# Antibody variants against an ArpU family transcriptional regulator

Target, an ArpU family transcriptional regulator from Bacillus: MGAEQLSLLPAIDEKQVRNALIKELKVYRALKVKEENRKEQEANDATGLFPSLRNQEVLNELKVRQIERALENSLDEIEQDIIRMKYLTSRVVKDLEVCEELGLKKDRYYKLKKQATFNLSTALGII

Starting Fv, numbered sequentially along each chain: VH: QITLKESGPTLVKPTQTLTLTCTVSGFSLTRRRVHWIRQPPGKALEWLGVILNDGSKRYNAAFMSRLTITKDNSKNQVVLTMNNMDPVDTATYYCARRNGVVPGLAYWGQGTLVTVSS VL: DIQMTQSPSSLSASVGDRVTITCKASQDVSNRVAWYQQKPGKAPKLLIYDASFRDTGVPDRFSGSGYGTDFTFTISSLQPEDIATYFCQQARILSATFGQGTKLEIK

The predicted pose of the binder on its target:
């Protein structure tokens, strides 16, 4: 099936895919903090320290596990660094800053970022 | 099983060039970076440099003029070369790798002590 | 480059004591700090990553906290097997610079 036959399917909006991925990575970041807090509470016999409005523990654990598997297996370490520095930090990190820290030329950085986003979205079934 | 093992000479004379090899197993150098760190006896850890999966490198500025890191992906080997060795370079030399996407260095070789003396 | 300044340089404490070690980064490293334990004659062992997460198998008496430039590592109840040198390390950028280390001894 060639590229033009793929266009007969609903068009994939690259921006929509990127935004969906970023949203999932932000949720993943929050879930990692939640997981560590839960371990600390259990170790101190303090379960229920904060009220729970939702109980999706099994689905949250699965989401974390699948995102980590995708990060580990669908990206090389430079691509992982791009994703971590851009999306898995609590502060906004500029693209130029990531380029400088990783020693990447601008063109190569944007190609790798795009490829990492695409591969990770594919691995998670977003596309 | 992820492993790293340093090998090379244990005794080097001043002014000579040190060559150490880190042999890795359980992962691909085309996907992972490897760091070199050293530790003079009784002193702090000193980061020397890193070689990335694409072969690009970054060195500690203090060692940059005499330090080269290379690799052979097919042989699973990362090679540290340090010119003009001096007795102050006596240290245990380690290679290390991070744990997956986690930035901490979870996998270390056992280390090799290199003594620089006449 | 990011410098990591660790204090104290040495510390003596009794079994059961709470031990606190601090590390200060020369610039903002977010939560990208790791803590290592090194016993004599051994390679360093990763204990804490991203300031506060324990690596697999690390006892819960080891903990970390901090964000930005100021980081704390704590042993809640010191055990005899915790005699070691402890290092912080910035993991925000490729140059994995280490603190000077804290040598921990039992009184």
């Amino acid at each position: 099936m060639g590229a033009e036959q793929l266009s007969l399917l609903p068009a994939i909006d690259e921006k929509q895919v990127r935004n969906a991925l970023i949203k999932e990575l932000k949720v993943y970041r929050a879930l990692k903090v939640k997981e560590e807090n839960r371990k600390e509470q259990e170790a101190n016999d303090a379960t229920g320290l904060f009220p729970s409005l939702r109980n999706q523990e099994v689905l949250n654990e699965l989401k974390v596990r699948q995102i980590e598997r995708a990060l580990e297996n669908s990206l090389d370490e430079i691509e992982q660094d791009i994703i971590r520095m851009k999306y898995l930090t609590s502060r906004v990190v500029k693209d130029l800053e990531v380029c400088e820290e990783l020693g990447l030329k601008k063109d190569r950085y944007y190609k790798l970022k795009k490829q990492a986003t695409f591969n990770l979205s594919t691995a998670l079934g977003i596309i | 099983q992820i492993t790293l093992k340093e090998s090379g000479p244990t005794l080097v004379k001043p002014t000579q060039t040190l060559t150490l090899t880190c042999t890795v197993s359980g992962f691909s150098l085309t996907r992972r970076r490897v760091h070199w760190i050293r530790q003079p006896p009784g002193k702090a850890l000193e980061w020397l440099g890193v070689i990335l999966n694409d072969g690009s490198k970054r060195y500690n500025a203090a060692f940059m003029s005499r330090l080269t890191i290379t690799k052979d992906n097919s042989k699973n080997q990362v090679v540290l070369t340090m010119n003009n060795m001096d007795p102050v370079d006596t240290a245990t030399y380690y290679c290390a790798r991070r744990n997956g996407v986690v930035p901490g260095l979870a996998y270390w070789g056992q280390g090799t002590l290199v003594t620089v003396s006449s | 480059d990011i410098q990591m300044t660790q204090s104290p340089s040495s510390l003596s404490a009794s079994v059961g004591d709470r031990v606190t070690i601090t590390c200060k980064a020369s610039q903002d490293v977010s939560n990208r700090v790791a803590w290592y334990q090194q016993k004599p004659g051994k390679a360093p062992k990763l204990l804490i990553y991203d300031a506060s997460f324990r690596d697999t198998g690390v006892p819960d008496r080891f903990s970390g906290s901090g964000y930005g430039t100021d980081f704390t590592f704590t042993i809640s109840s010191l055990q005899p097997e915790d005699i070691a040198t402890y290092f912080c390390q910035q993991a925000r950028i490729l140059s994995a610079t280490f603190g000077q280390g804290t040598k921990l001894e039992i009184k």

All structures and binding outcomes here were predicted, not measured.

## VH Arg32 to Glu and VL Ile93 to Leu

Modelling VH arginine 32 to glutamate with VL isoleucine 93 to leucine suggested far poorer binding. VH Arg32 had formed a salt bridge with target Glu72, and the variant could not be placed reliably. Charge repulsion was a plausible cause, though neither mutation was tested alone. The start remained the baseline.

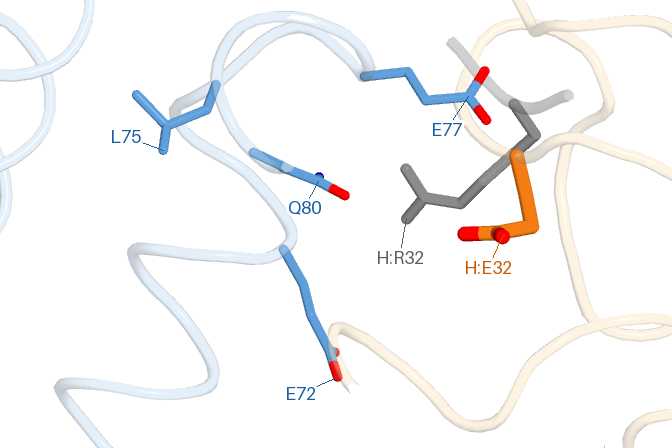
VH Arg32 (gray) to Glu (orange), near target Glu72, Leu75, Glu77 and Gln80 (blue). Each close-up shows one of several predicted models, with close polar atoms joined by dashes; a bond that most other predictions lack is treated as absent in the text.

## VH Val101 to Tyr

For VH valine 101 to tyrosine, predicted binding held. Like valine, this CDR-H3 tyrosine rested against target Leu71 and Gln80. Its backbone added a hydrogen bond to target Glu72 without evident benefit, so valine stayed.

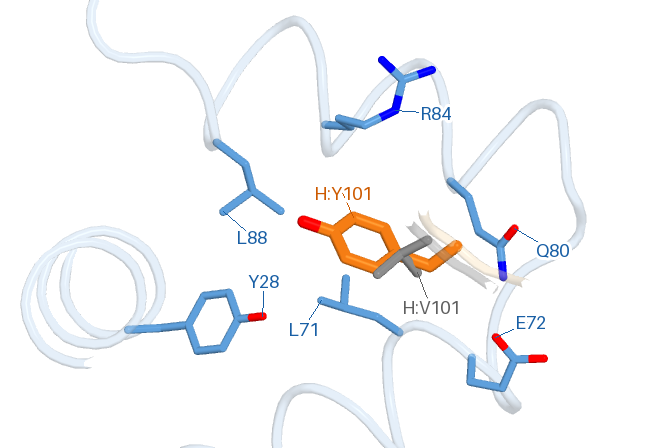
VH Val101 to Tyr, beside target Leu71, Glu72 and Gln80.

## VL Arg32 to Asp

With VL arginine 32 to aspartate applied, predicted binding was enhanced. The CDR-L1 arginine had hydrogen-bonded to the backbone of target Leu88 but sat near the positive target Arg84. Aspartate turned that likely repulsion into a salt bridge, and the variant became the baseline.

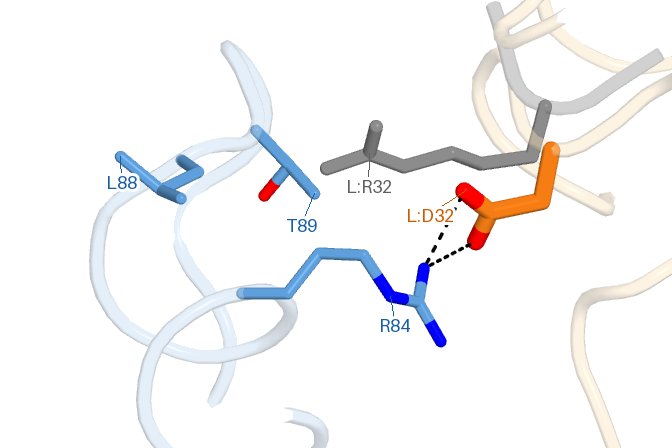
VL Arg32 to Asp, near target Arg84, Leu88 and Thr89.

## VL Ile93 to Val

Computed affinity after VL isoleucine 93 to valine stood about level with the baseline. Both branched side chains leaned on target Glu101, while VH Leu52 lost contact with target Ile78. The mutation was not kept.

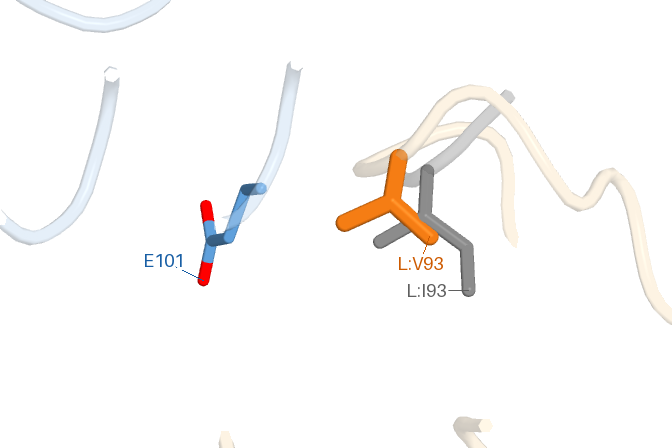
VL Ile93 to Val, beside target Glu101.

## VL Ile93 to Pro

The short version for VL isoleucine 93 to proline: likely better binding. Isoleucine had reached only target Glu101, whereas proline also nestled against target Asp81 and Leu102. Elsewhere, VH Arg97 gained a salt bridge to target Glu72, although CDR-H2 lost contacts with target Asp76 and Ile78. Proline restricts the backbone and may have held CDR-L3 in a better-fitting shape. It joined the baseline.

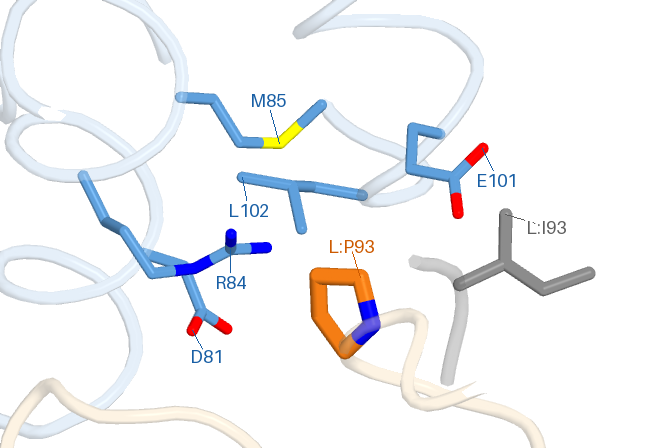
VL Ile93 to Pro, near target Asp81, Met85, Glu101 and Leu102.

## VL Arg54 to Leu

Predicted affinity for the VL arginine 54 to leucine variant stayed about the same. A CDR-L2 salt bridge with target Glu36 gave way to a backbone hydrogen bond, suggesting that the charge was dispensable. The baseline kept arginine.

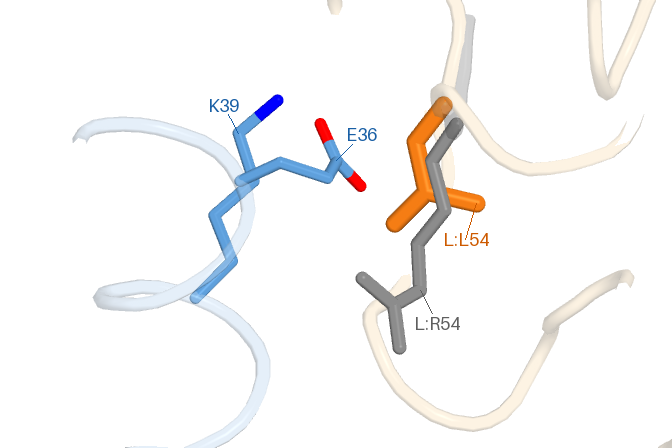
VL Arg54 to Leu, beside target Glu36 and Lys39.

## VH Arg32 to Ala and VH Arg33 to Gln

Modelling VH arginine 32 to alanine with VH arginine 33 to glutamine suggested poorer binding. Alanine gave up the salt bridge to target Glu72 and hydrogen bonds to the target backbone. Glutamine hydrogen-bonded to target Asp81 but lacked the salt bridges to target Glu77 and Asp81. Removing both CDR-H1 charges from this acidic patch probably hurt, and the pair was dropped.

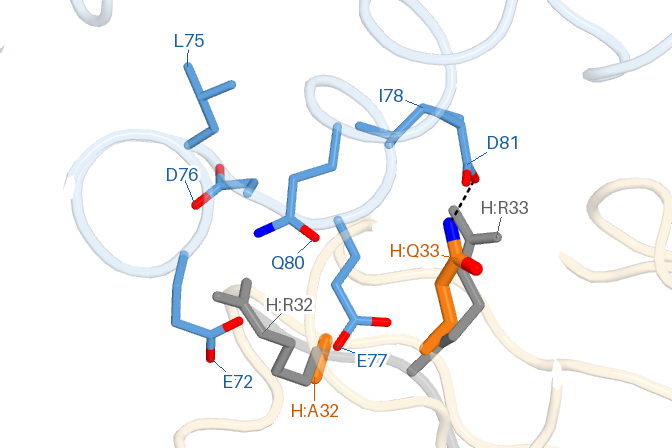
VH Arg32 to Ala and Arg33 to Gln, near target Glu72, Glu77 and Asp81.

## VH Val101 to Glu

For VH valine 101 to glutamate, predicted binding worsened. Valine had lain against target Gln80, Arg84 and Leu88. Glutamate made a backbone hydrogen bond to target Arg84 but brought negative charge near target Glu68 and Glu72. Since the larger tyrosine had been tolerated earlier, repulsion seemed likelier than crowding. Valine stayed.

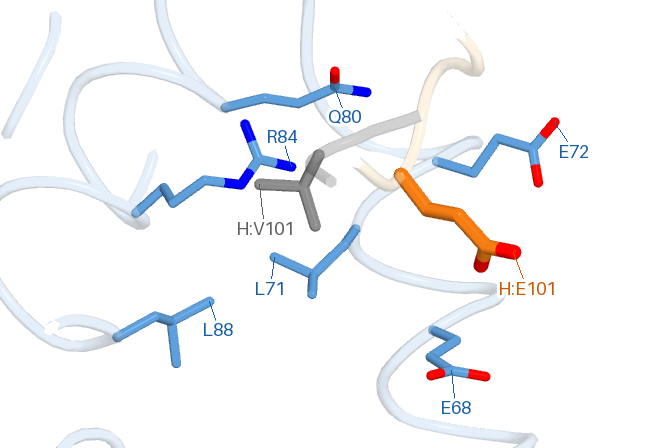
VH Val101 to Glu, near target Glu68, Glu72, Gln80 and Arg84.

## VH Arg33 to Leu and VH Gly100 to Met

With VH arginine 33 to leucine and VH glycine 100 to methionine applied, predicted binding was greatly reduced. No dependable complex emerged. Leucine could not replace the salt bridges to target Glu77 and Asp81, and methionine may have lacked room where glycine had grazed target Glu72 and Gln80. The effects could not be separated, and neither mutation was kept.

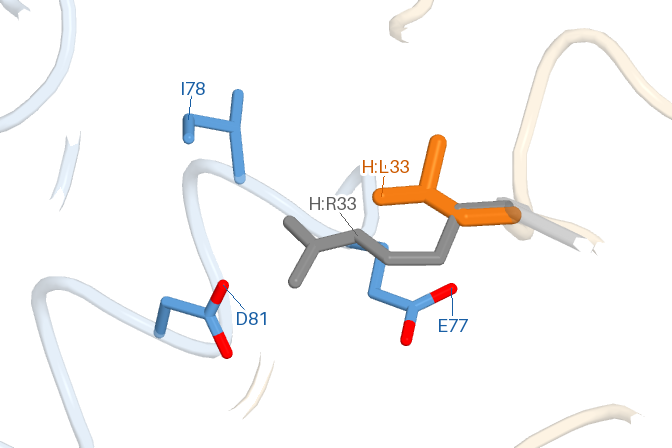
VH Arg33 to Leu, overlaid on the baseline pose near target Glu77, Ile78 and Asp81.

## VH Arg32 to Asn and VH Arg98 to His

Computed affinity after VH arginine 32 to asparagine and VH arginine 98 to histidine stood far below the baseline. Asparagine lost the salt bridge to target Glu72, as did the unmutated VH Arg97. Histidine made no lasting contact where arginine had paired with target Asp81. The acidic patch again appeared to need positive partners, and the baseline was unchanged.

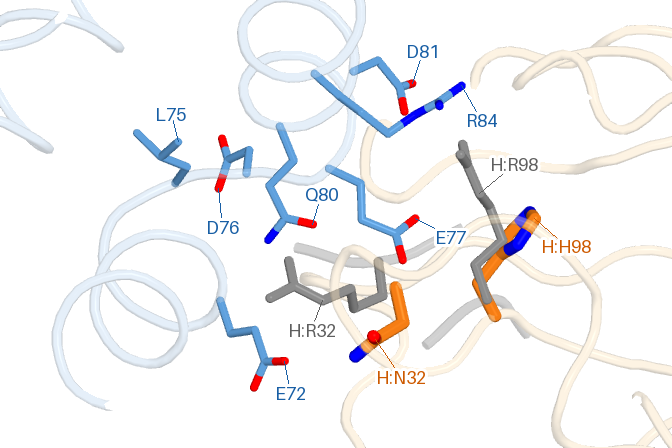
VH Arg32 to Asn and Arg98 to His, near target Glu72, Glu77 and Asp81.

## VH Asp54 to Trp

The short version for VH aspartate 54 to tryptophan: likely no change in binding. This CDR-H2 position exchanged a salt bridge with target Arg108 for packing against target Ile78, perhaps an even trade. Aspartate was retained.

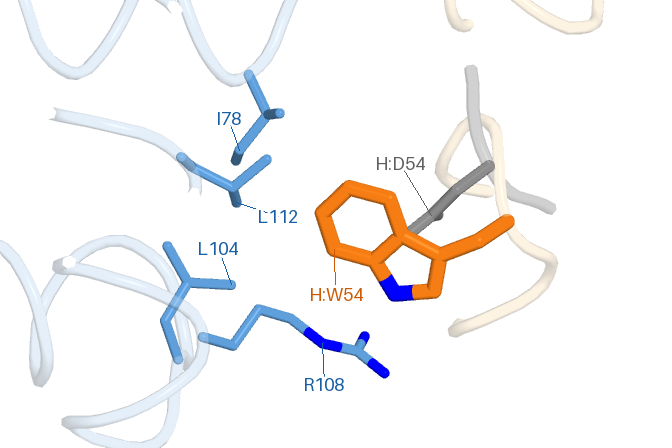
VH Asp54 to Trp, beside target Ile78 and Arg108.

## VH Asp54 to Pro

Predicted affinity for the VH aspartate 54 to proline variant stayed about the same. Proline lost the bridge to target Arg108 and made no stable contact in return, so that bridge probably contributed little. The baseline stood.

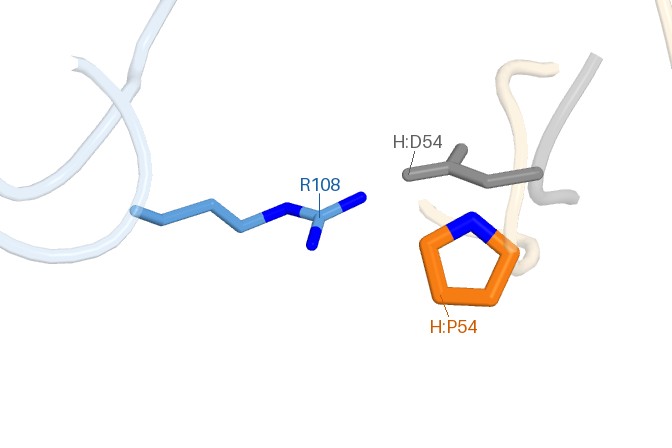
VH Asp54 to Pro, near target Arg108.

## VH Arg58 to Tyr

Modelling VH arginine 58 to tyrosine suggested essentially unchanged binding. Arginine had hydrogen-bonded to the backbone of target Leu102, whereas tyrosine only brushed target Leu102 and Gly103. New packing of VH Asn53 and Asp54 against target Ile78 may have compensated. Tyrosine was not adopted.

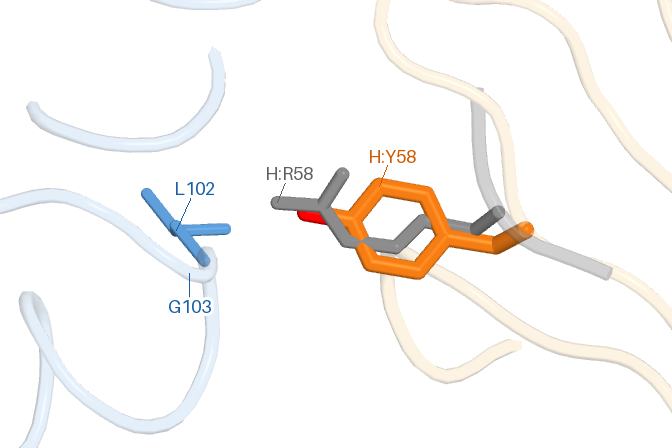
VH Arg58 to Tyr, beside target Leu102 and Gly103.

## VH Arg33 to Met and VL Asp32 to Arg

For VH arginine 33 to methionine with VL aspartate 32 to arginine, predicted binding improved. Methionine surrendered the salt bridges to target Glu77 and Asp81, but kept the backbone hydrogen bond and packing with target Glu77 and reached the hydrophobic target Ile78. VH Leu52 and Asn53 also regained contact with target Ile78 and Asp76, respectively.

The restored VL Arg32 lost aspartate's bridge and only skimmed target Arg84, Met85 and Thr89. Better packing around target Ile78 may have outweighed the lost charge pairs, but methionine was never tested alone. Both mutations entered the baseline.

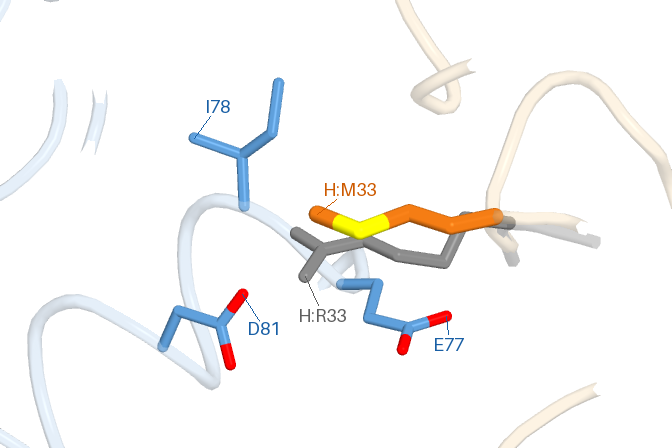
VH Arg33 to Met, near target Glu77, Ile78 and Asp81.

## VH Arg58 to Tyr alongside VH Met33 and VL Arg32

With VH arginine 58 to tyrosine applied to this baseline, predicted binding was sharply reduced. Arginine had still bonded to the backbone of target Leu102, and the variant found no convincing placement. The contacts did not explain why a previously tolerated mutation now cost so much. Arginine stayed.

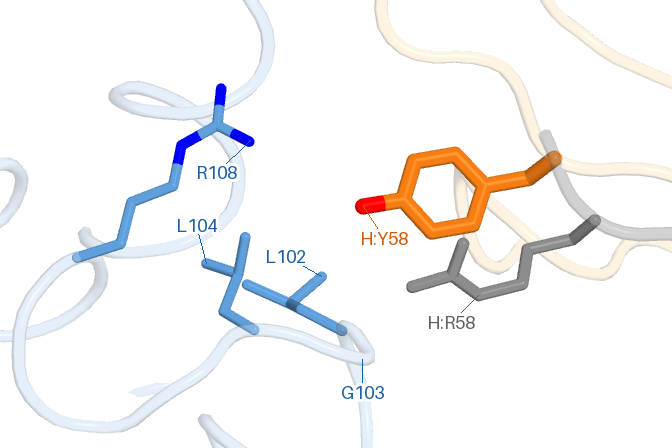
VH Arg58 to Tyr, near target Leu102, Gly103, Leu104 and Arg108.

## VL Asp50 to Tyr

Computed affinity after VL aspartate 50 to tyrosine stood far below the baseline. The complex could not be modelled reliably, plausibly because a bulky neutral ring replaced the CDR-L2 salt bridge to target Arg84. Aspartate was kept.

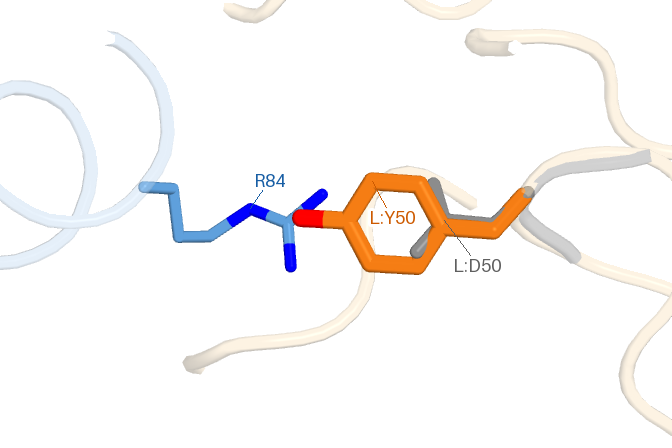
VL Asp50 to Tyr, overlaid on the baseline pose beside target Arg84.

## VL Arg92 to Gly

The short version for VL arginine 92 to glycine: likely much worse binding. The salt bridge to target Glu101 disappeared, and neighbouring VL Pro93 lost contact with target Met85. VL Arg32 paired with target Glu101 instead, apparently without making up the loss. Glycine may also have loosened CDR-L3, and it was not kept.

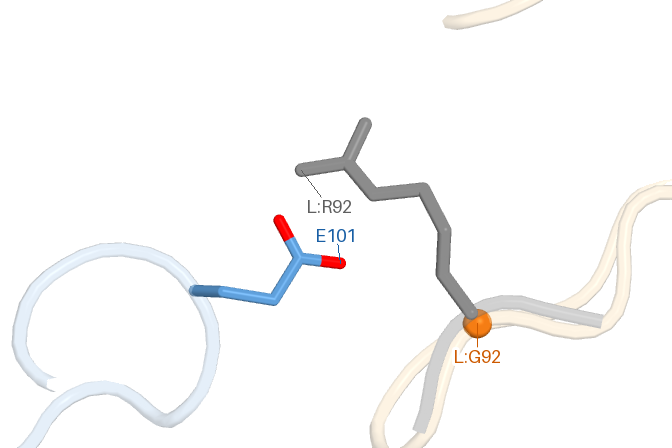
VL Arg92 to Gly, beside target Glu101.

## The final design and what the target wanted

The best design carried VH arginine 33 to methionine and VL isoleucine 93 to proline, with VL position 32 back at its original arginine. It was predicted to bind far better than the start, with moderate confidence in the modelled interface.

Final sequence: VH: QITLKESGPTLVKPTQTLTLTCTVSGFSLTRRMVHWIRQPPGKALEWLGVILNDGSKRYNAAFMSRLTITKDNSKNQVVLTMNNMDPVDTATYYCARRNGVVPGLAYWGQGTLVTVSS VL: DIQMTQSPSSLSASVGDRVTITCKASQDVSNRVAWYQQKPGKAPKLLIYDASFRDTGVPDRFSGSGYGTDFTFTISSLQPEDIATYFCQQARPLSATFGQGTKLEIK

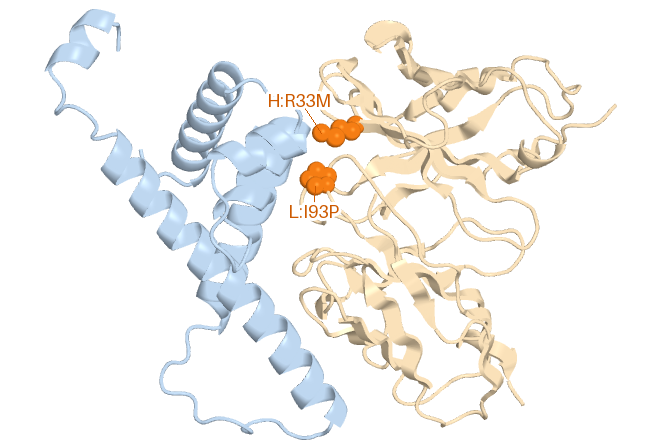
The final complex, with the target pale blue, the binder pale orange and side chains that differ from the start as orange spheres.

The predictions favored arginines at VH 32, 97 and 98 facing the acidic target Glu72, Glu77 and Asp81, with VH Arg31 bonding to the nearby target backbone. They also favored aspartate at VL 50 opposite target Arg84, and arginine at VL 92 opposite target Glu101. Beside these charge pairs, they preferred nonpolar packing: proline at VL 93 and, in combination with VL Arg32, methionine at VH 33 against target Ile78.

VH 54 and VL 54 tolerated losing their salt bridges, while VH 58 was safest as arginine because tyrosine's effect depended on the baseline. The predictions disfavored negative charge at VH 101, paired mutations that removed VH Arg32, leucine at VH 33 combined with methionine at VH 100, and replacements that broke the salt bridges of VL Asp50 or VL Arg92.